The starting design was a nanobody modelled against a GNAT family N-acetyltransferase from Alphaproteobacteria. Its CDR3 loop lay between the target's helices and strands, CDR2 faced an arginine-rich helix, and the framework ran alongside a strand. Every structure and every change in binding here was computed, and none was measured.

The target sequence: MEIRDIRTSDLEAVIEVHKIAFAKFFLTRMGTRFLRAYYQTALEFDGRIALMAAEPGTARVLGFAIGFLEPQKFYEAFARRRKQMLPAIVLAVLRDPGLVPQILRNMRRVEAQAQQPIDAVELSSIAVGSSGDGIGGLLLEAFIKAARAQGALRLTLTTDAEGNDAVRRFYETRGFTLDATEMRGARTLCHYVRAIG

The starting nanobody: QVQLQESGGGLVQAGGSLRLSCAASGTILSIINVGWYRQAPGKQREWVAGIESDGSTDYADFVKGRFTISRDNAKNTVFLQMNSLKPEDTAVYYCNRLGPFDTPPYGPWGKGTQVTVSS

Modelled complex:
Amino acid sequence: MEIRDIRTSDLEAVIEVHKIAFAKFFLTRMGTRFLRAYYQTALEFDGRIALMAAEPGTARVLGFAIGFLEPQKFYEAFARRRKQMLPAIVLAVLRDPGLVPQILRNMRRVEAQAQQPIDAVELSSIAVGSSGDGIGGLLLEAFIKAARAQGALRLTLTTDAEGNDAVRRFYETRGFTLDATEMRGARTLCHYVRAIG
Amino acid sequence: QVQLQESGGGLVQAGGSLRLSCAASGTILSIINVGWYRQAPGKQREWVAGIESDGSTDYADFVKGRFTISRDNAKNTVFLQMNSLKPEDTAVYYCNRLGPFDTPPYGPWGKGTQVTVSS
Repeated sequence: MEIRDIRTSDLEAVIEVHKIAFAKFFLTRMGTRFLRAYYQTALEFDGRIALMAAEPGTARVLGFAIGFLEPQKFYEAFARRRKQMLPAIVLAVLRDPGLVPQILRNMRRVEAQAQQPIDAVELSSIAVGSSGDGIGGLLLEAFIKAARAQGALRLTLTTDAEGNDAVRRFYETRGFTLDATEMRGARTLCHYVRAIG
Repeated sequence: QVQLQESGGGLVQAGGSLRLSCAASGTILSIINVGWYRQAPGKQREWVAGIESDGSTDYADFVKGRFTISRDNAKNTVFLQMNSLKPEDTAVYYCNRLGPFDTPPYGPWGKGTQVTVSS
């Protein structure tokens, strides 16, 4: 098993692992075209930390971790692709009109937050494929090491509160503390933080 | 640069009311989204209410009908009107900025303001 940087050629495999791991998240509900734009932007972003675990010989994707130094700048860059994303947004709304309020809210929040520095690295996504065992811990450790090497002092992440005890324990046993909970429609989110400096 | 400061807490009897203030500096409140959170002793910090830049509001189920979030752009302040207070509302209350795309709140936490509800 090899942990390496994600390449553009890995993009489709990352998307497939994401769709399985994060089925309930807004990004997934927006559809594959929208999700592709998200990860394409992530791979182009200078402040990215984008790692994958690959099987030797076959290069099969076993898991990935993606996050951002200066996440406010990442979300601004993603929002600048909105014309490119318009067909994906239209398809998502046709499929689920209930997404419209969330789309509008996210657009407003990106604009509002783009002007404020964030002093923490955001771990945006960490996931393993269906056959991963212990790989999540290795990816997280490698992510933290990469973040420290760039001078980061804190790491933040968000996960579901309900039906998610194994994932929450994964973070809690690895030095993350619950910073806040937040209701988002019918979902409750847990926001975790860890000092890494 | 951007700072949010909580005030207005105090001691109140059950059934009473308090109005909390979240004063913003270093930004114009009409372009940011603000949430109120609370943390009781020994418990996690939990979201209570939020107000978006367009004025739309949302509330946690445990405060619906009792709490009202509002904002006054001229005063650059978000308010949390808390009515029909119960002892279980006793907590330190914090405000923070709401993030997009399931992200955490963006600012550091302030000192908060203590609300104590006696029976």

Residues were numbered sequentially along each chain, without an antibody scheme. Each mutant was built from the best design so far, the working design, and compared with it.

The first mutant had aspartate in place of Ser53 and valine in place of Phe101, and was predicted to attach less firmly. Ser53, in CDR2, had only grazed the target's Arg108, whereas Phe101, in CDR3, had filled a pocket lined by the target's Phe26, Leu27, Tyr75, Phe78, Asn106 and Val110. The mutant could not be placed reliably, but valine was plausibly too small for that largely hydrophobic space.

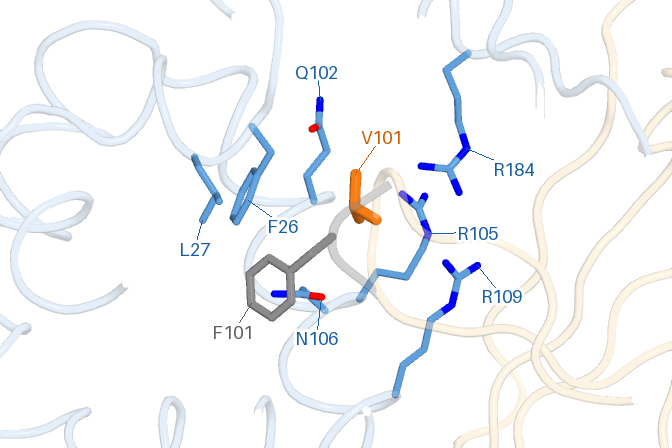
Valine (orange, new) in place of Phe101 (gray, old), with target residues (blue) including Phe26, Leu27 and Asn106. Each close-up shows one of several predicted models, with close polar atoms joined by dashes; the discussion ignores those that don't recur across predictions.

In the model, threonine in place of Glu52 and proline in place of Phe101 left the binder far worse at binding. Glu52, in CDR2, had formed salt bridges with the target's Arg105 and Arg109. No dependable pose emerged, perhaps because threonine lacked the charge and proline lacked the aromatic ring.

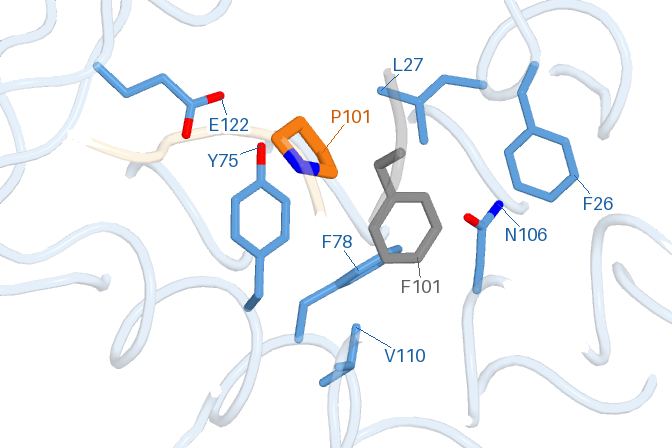
Proline in place of Phe101, laid onto the earlier pose, with the target's Phe26, Tyr75 and Phe78.

Following a change to leucine in place of Ile31 and phenylalanine in place of Asp102, predicted binding was much weaker. Ile31, in CDR1, had hardly reached the target. Asp102, in CDR3, had paired with the target's Arg184 and Arg187 and hydrogen-bonded through its backbone to Thr158. The new arrangement was uncertain, but an uncharged ring could not have kept those salt bridges.

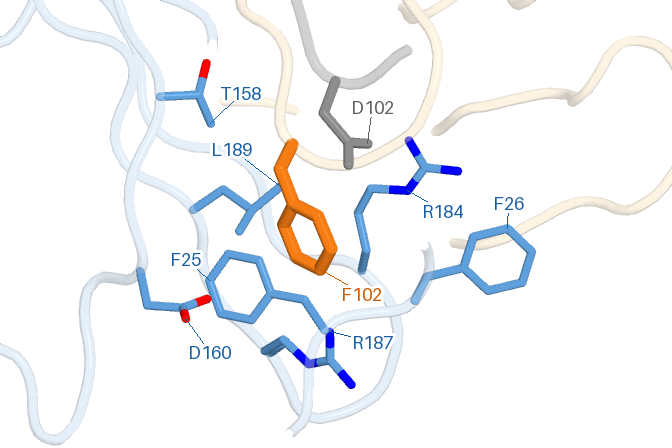
Phenylalanine in place of Asp102, with the target's Thr158, Arg184 and Arg187.

With threonine in place of Asp54 and tryptophan in place of Pro104, the modelled binder held on far less tightly. Asp54, in CDR2, had made a salt bridge with the target's Arg108, and Pro104, in CDR3, had rested against the target's His191. The pose was unresolved, though exchanging a compact, rigid proline for tryptophan may have distorted the loop.

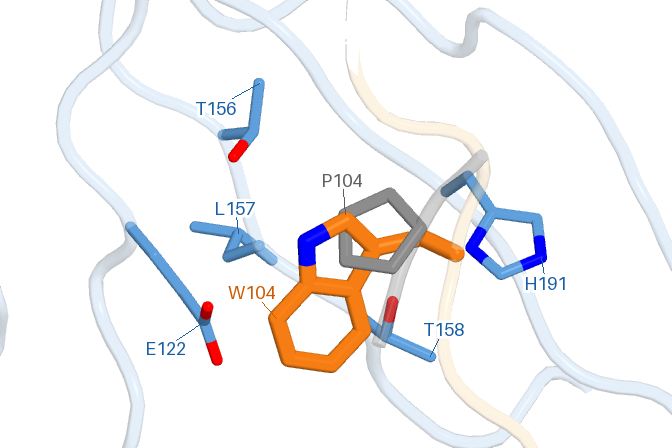
Tryptophan in place of Pro104, with the target's Thr156, Thr158 and His191.

Carrying serine in place of Gly26 and asparagine in place of Asp54, the binder was expected to attach more firmly. Position 26, in CDR1, made no steady contact before or after. Asn54 stayed against the target's Arg108 without the salt bridge, which Glu52 took over, and the binder's Tyr106 gained a hydrogen bond to the target's Glu122. Arg108 thus still had an acidic partner, although neither mutation could be credited alone. This became the working design.

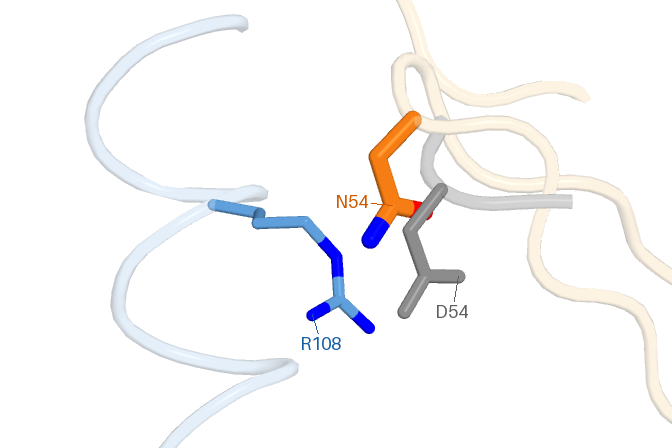
Asparagine in place of Asp54, with the target's Arg108.

Serine in place of Glu52 and asparagine in place of Ser56 made the binder much poorer at binding in the model. Glu52 had by now been bridging the target's Arg108 and Arg109, while Ser56, also in CDR2, had merely brushed Arg108. No trustworthy placement was found, and removing the acid from this positive patch seemed the likelier cause.

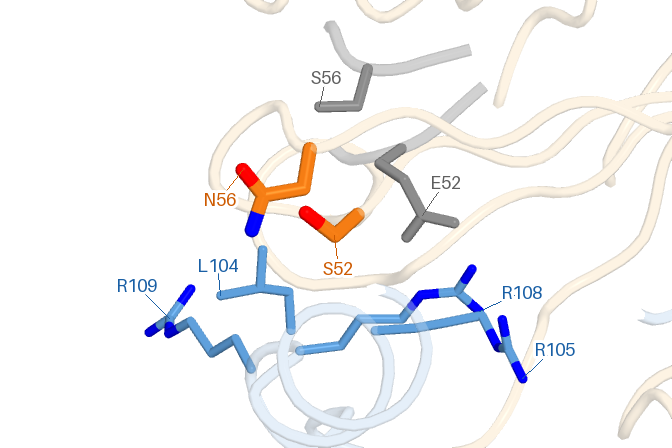
Serine in place of Glu52 and asparagine in place of Ser56, with the target's Arg105, Arg108 and Arg109.

After threonine went in place of Glu52 and phenylalanine in place of Pro100, computed binding was far weaker. The pose shifted, and Thr52 lay against the target's Ala112, with the salt bridges gone. In CDR3, Phe100 kept proline's contacts with the target's Tyr75, Arg109 and Val110 but lost Gln113. The framework's Tyr37 also lost a hydrogen bond to the target's Glu182, suggesting that the disturbance had spread beyond the loops.

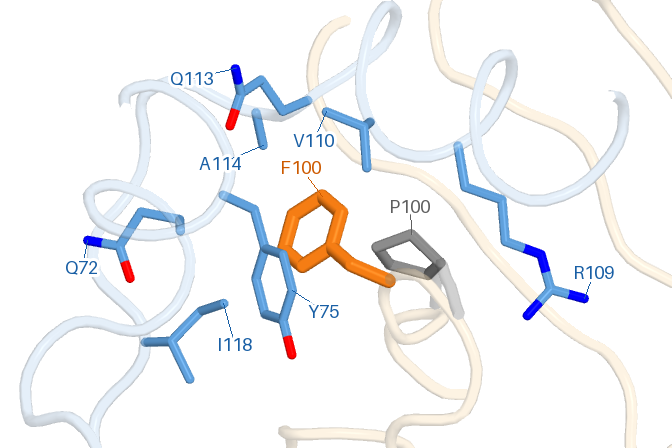
Phenylalanine in place of Pro100, with the target's Tyr75, Arg109, Val110 and Gln113.

With methionine in place of Ser56 and tryptophan in place of Leu98, the binder appeared in the model to bind less tightly. Met56 remained peripheral. Trp98, in CDR3, lay against the target's Arg109 as leucine had, and added a hydrogen bond to Glu182. However, the binder's Tyr37 lost its own bond to Glu182 and Asn33 lost touch with Arg109, so the larger ring may have displaced its neighbours.

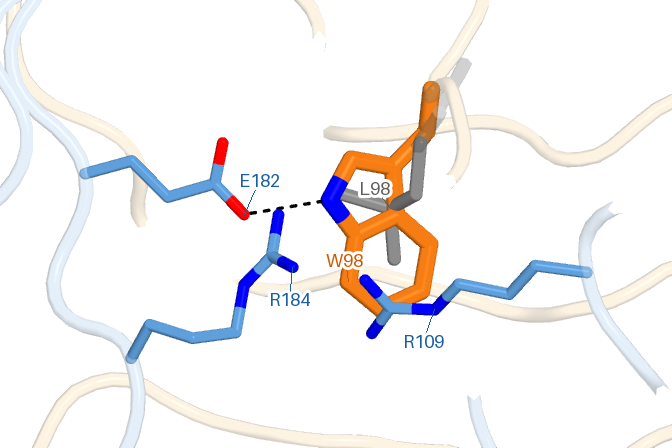
Tryptophan in place of Leu98, with the target's Arg109, Glu182 and Arg184.

Carrying tyrosine in place of Phe101 and threonine in place of Tyr106, the binder was predicted to attach far less firmly. Tyr106, in CDR3, had lain against the target's Pro71, Gln113 and Ile118 and bonded to Glu122. The model settled on no clear pose. Threonine probably lacked that reach, and the added hydroxyl at 101 may have suited the hydrophobic pocket poorly.

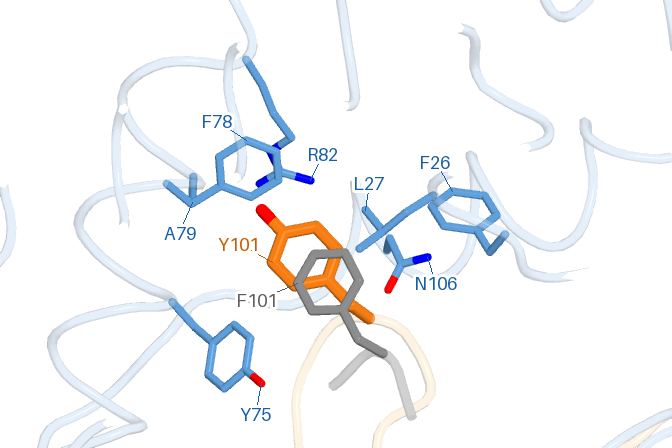
Tyrosine in place of Phe101, with the target's Phe26, Leu27, Tyr75 and Phe78.

In the model, aspartate in place of Asn54 and glutamine in place of Arg97 left the binder far better at binding. The restored Asp54 made no steady contact, and Gln97, in CDR3, only skimmed the target's Gln116, where arginine had rested. The binder's Gln1 gained a hydrogen bond to the backbone of the target's Pro117, while the Glu52 bridge to Arg108 and the Tyr106 bond to Glu122 disappeared. These contacts did not explain the gain, though a more negative binder may have suited this arginine-rich surface. This became the working design, still carrying Ser26.

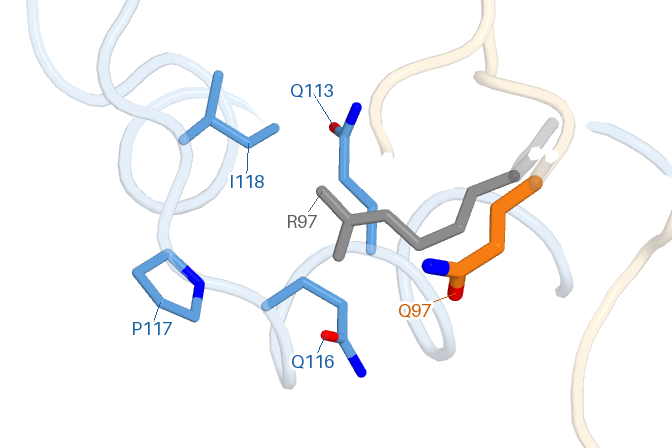
Glutamine in place of Arg97, with the target's Gln113, Gln116, Pro117 and Ile118.

Following a change to tyrosine in place of Thr103 and lysine in place of Pro105, both in CDR3, predicted binding was weaker. The old residues had touched the target's Tyr75 and His191, respectively. Now Tyr103 hydrogen-bonded to the target's Asp160, and Lys105 formed a salt bridge with Glu122. But the pose shifted, and the binder's Val2 and Arg45 lost hydrogen bonds to the target's Gln116 and Asp179. The new bonds apparently did not make up for the move.

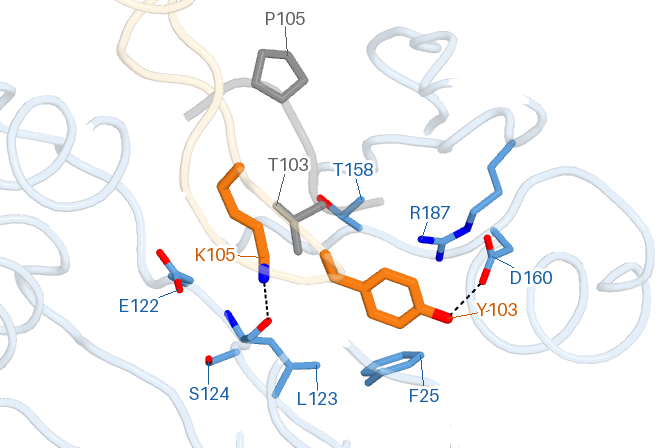
Tyrosine in place of Thr103 and lysine in place of Pro105, with the old binder laid onto the new pose, near the target's Phe25, Glu122 and Asp160.

With threonine in place of Ser53 and phenylalanine in place of Pro100, the modelled grip was much looser. Ser53 had been marginal, while Pro100 had nestled against the target's Arg109, Val110 and Gln113. The mutant's position was uncertain, but proline's restraint on the backbone may have mattered more than added bulk.

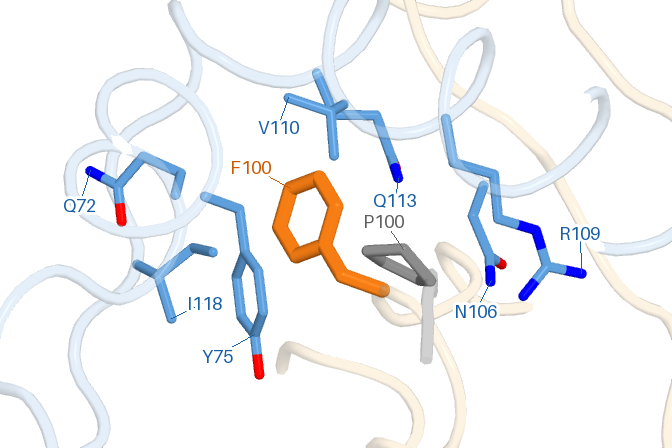
Phenylalanine in place of Pro100, with the target's Arg109, Val110 and Gln113.

Carrying phenylalanine in place of Ile31 and leucine in place of Tyr106, the binder was expected to attach much less firmly. Phe31, like isoleucine, scarcely met the target's Ala112. Leu106 kept contact with the target's Gln113 but lost Ile118, and the binder's Gln1 lost its bond to Pro117. Leucine seemed unable to span the surface that tyrosine had covered.

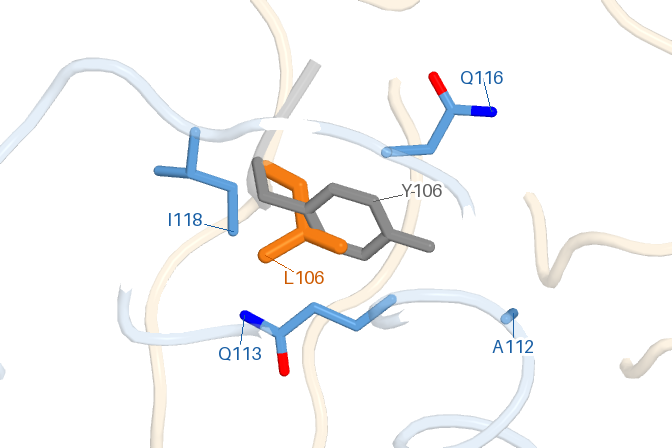
Leucine in place of Tyr106, with the target's Gln113, Gln116 and Ile118.

Phenylalanine in place of Gly99 and asparagine in place of Tyr106 left the binder far worse at binding in the model. The backbone of Gly99, in CDR3, had hydrogen-bonded to the target's Arg109 and Arg184. Phe99 touched Gln113 but lost the Arg184 bond. Asn106 kept Ile118, left Gln113 and bonded to the target's Arg154 and Thr156. The binder's N-terminus lost hydrogen bonds too, so the new contacts probably came at the expense of the existing fit.

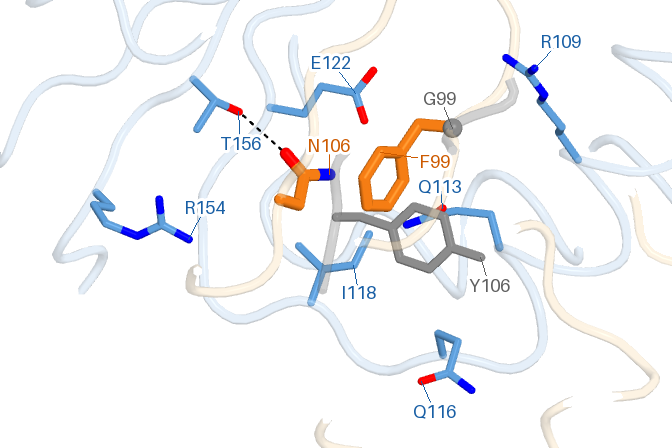
Asparagine in place of Tyr106 and phenylalanine in place of Gly99, with the target's Arg109, Gln113, Arg154 and Thr156.

After methionine went in place of Ile32 and tryptophan in place of Asp102, computed binding was much weaker. Ile32, in CDR1, had been only faintly in contact with the target's Ala112. No reliable pose was found, but once again an aromatic ring had replaced the acid serving the target's Arg184 and Arg187.

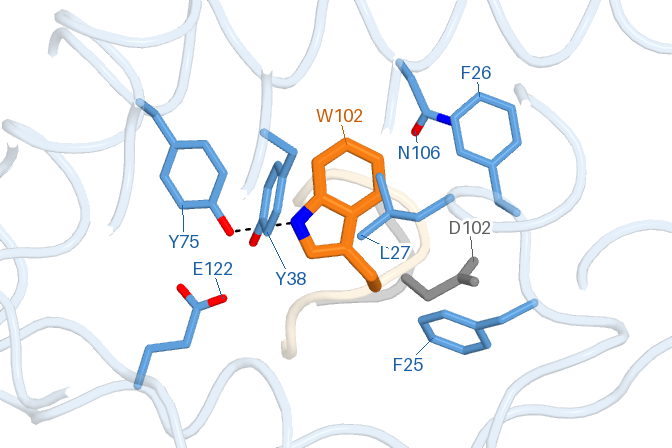
Tryptophan in place of Asp102, with the target's Phe25, Phe26, Leu27 and Tyr75.

With serine in place of Gly99 and tryptophan in place of Phe101, the binder appeared in the model to bind far less tightly. Ser99 lost the backbone bond to the target's Arg184, as Phe99 had, hinting that this turn needed glycine's flexibility. Trp101 still met the target's Tyr75, Phe78, Asn106 and Val110, but lost Phe26, Leu27 and its backbone bond to Asn106. The larger ring apparently sat less well in the pocket.

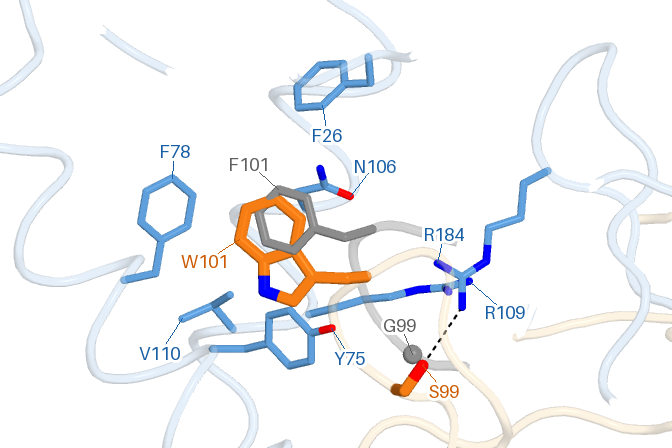
Tryptophan in place of Phe101 and serine in place of Gly99, with the target's Phe26, Tyr75, Phe78 and Arg184.

Carrying tyrosine in place of Ile32 and aspartate in place of Pro100, the binder was predicted to attach far less firmly. Its placement was doubtful. An acid might have seemed suited to the target's nearby Arg109, but it would also have faced Val110 and lacked proline's rigidity.

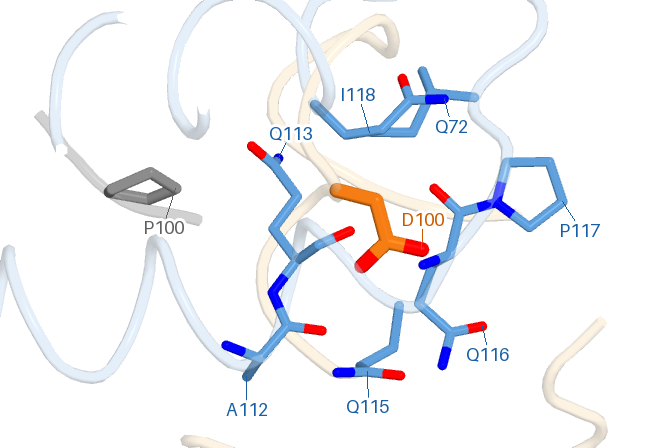
Aspartate in place of Pro100, laid onto the earlier pose, with the target's Ala112, Gln113 and Gln116.

In the model, threonine in place of Pro100 and tryptophan in place of Tyr106 left the binder much worse at binding. Both original residues had leaned on the target's Gln113, and the mutant found no convincing pose. A loosened loop, an oversized ring or both could have been responsible.

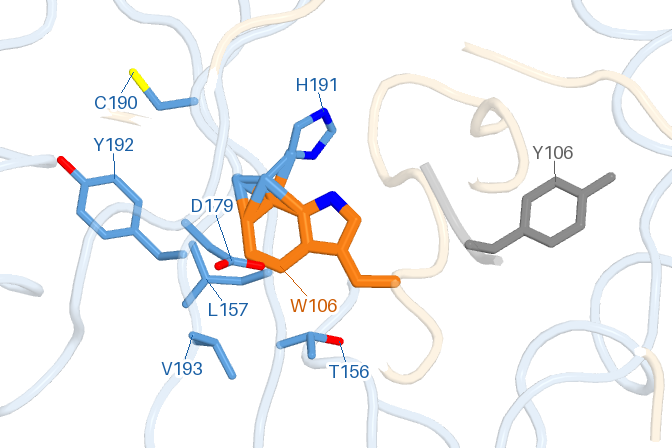
Tryptophan in place of Tyr106, with the target's Thr156, Asp179 and His191.

The best design overall was therefore the tenth mutant, which differed from the start only by serine in place of Gly26 and glutamine in place of Arg97. Its modelled interface was confident and its predicted binding far stronger than at the start, though neither mutation had been tested alone.

Its sequence: QVQLQESGGGLVQAGGSLRLSCAASSTILSIINVGWYRQAPGKQREWVAGIESDGSTDYADFVKGRFTISRDNAKNTVFLQMNSLKPEDTAVYYCNQLGPFDTPPYGPWGKGTQVTVSS

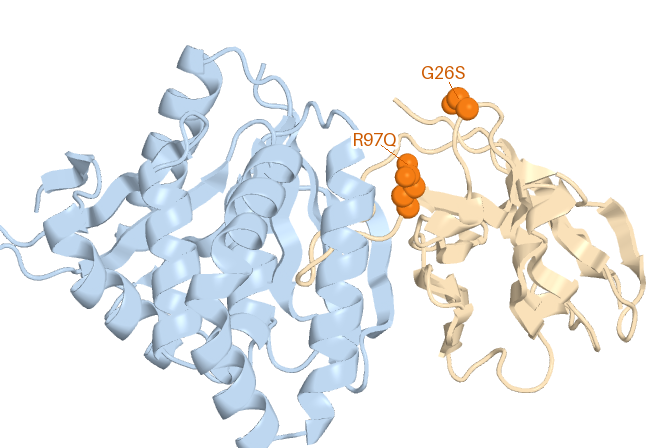
The final complex, with the target pale blue, the binder pale orange and the side chains that differ from the start as orange spheres.

So what did this target want? Mutations came in pairs, so each preference was an inference. The predictions favored a CDR3 with flexible glycine at 99, rigid proline at 100, phenylalanine at 101 for the hydrophobic pocket, and aspartate at 102 for the target's Arg184 and Arg187. They also favored leucine at 98, prolines at 104 and 105 against the target's His191, and tyrosine at 106 across its Gln113 and Ile118. Outside that loop, they favored an acid at 52 facing the arginine-rich helix. The framework's Arg45 and Trp47, never mutated, made backbone bonds to the target's Thr181.

The best predictions came with neutral glutamine at 97 and serine at 26, both outside the core contacts. What they disfavored was removing the acids at 52 and 102, resizing the ring at 101, and forcing bulk into CDR3, even where it made new contacts.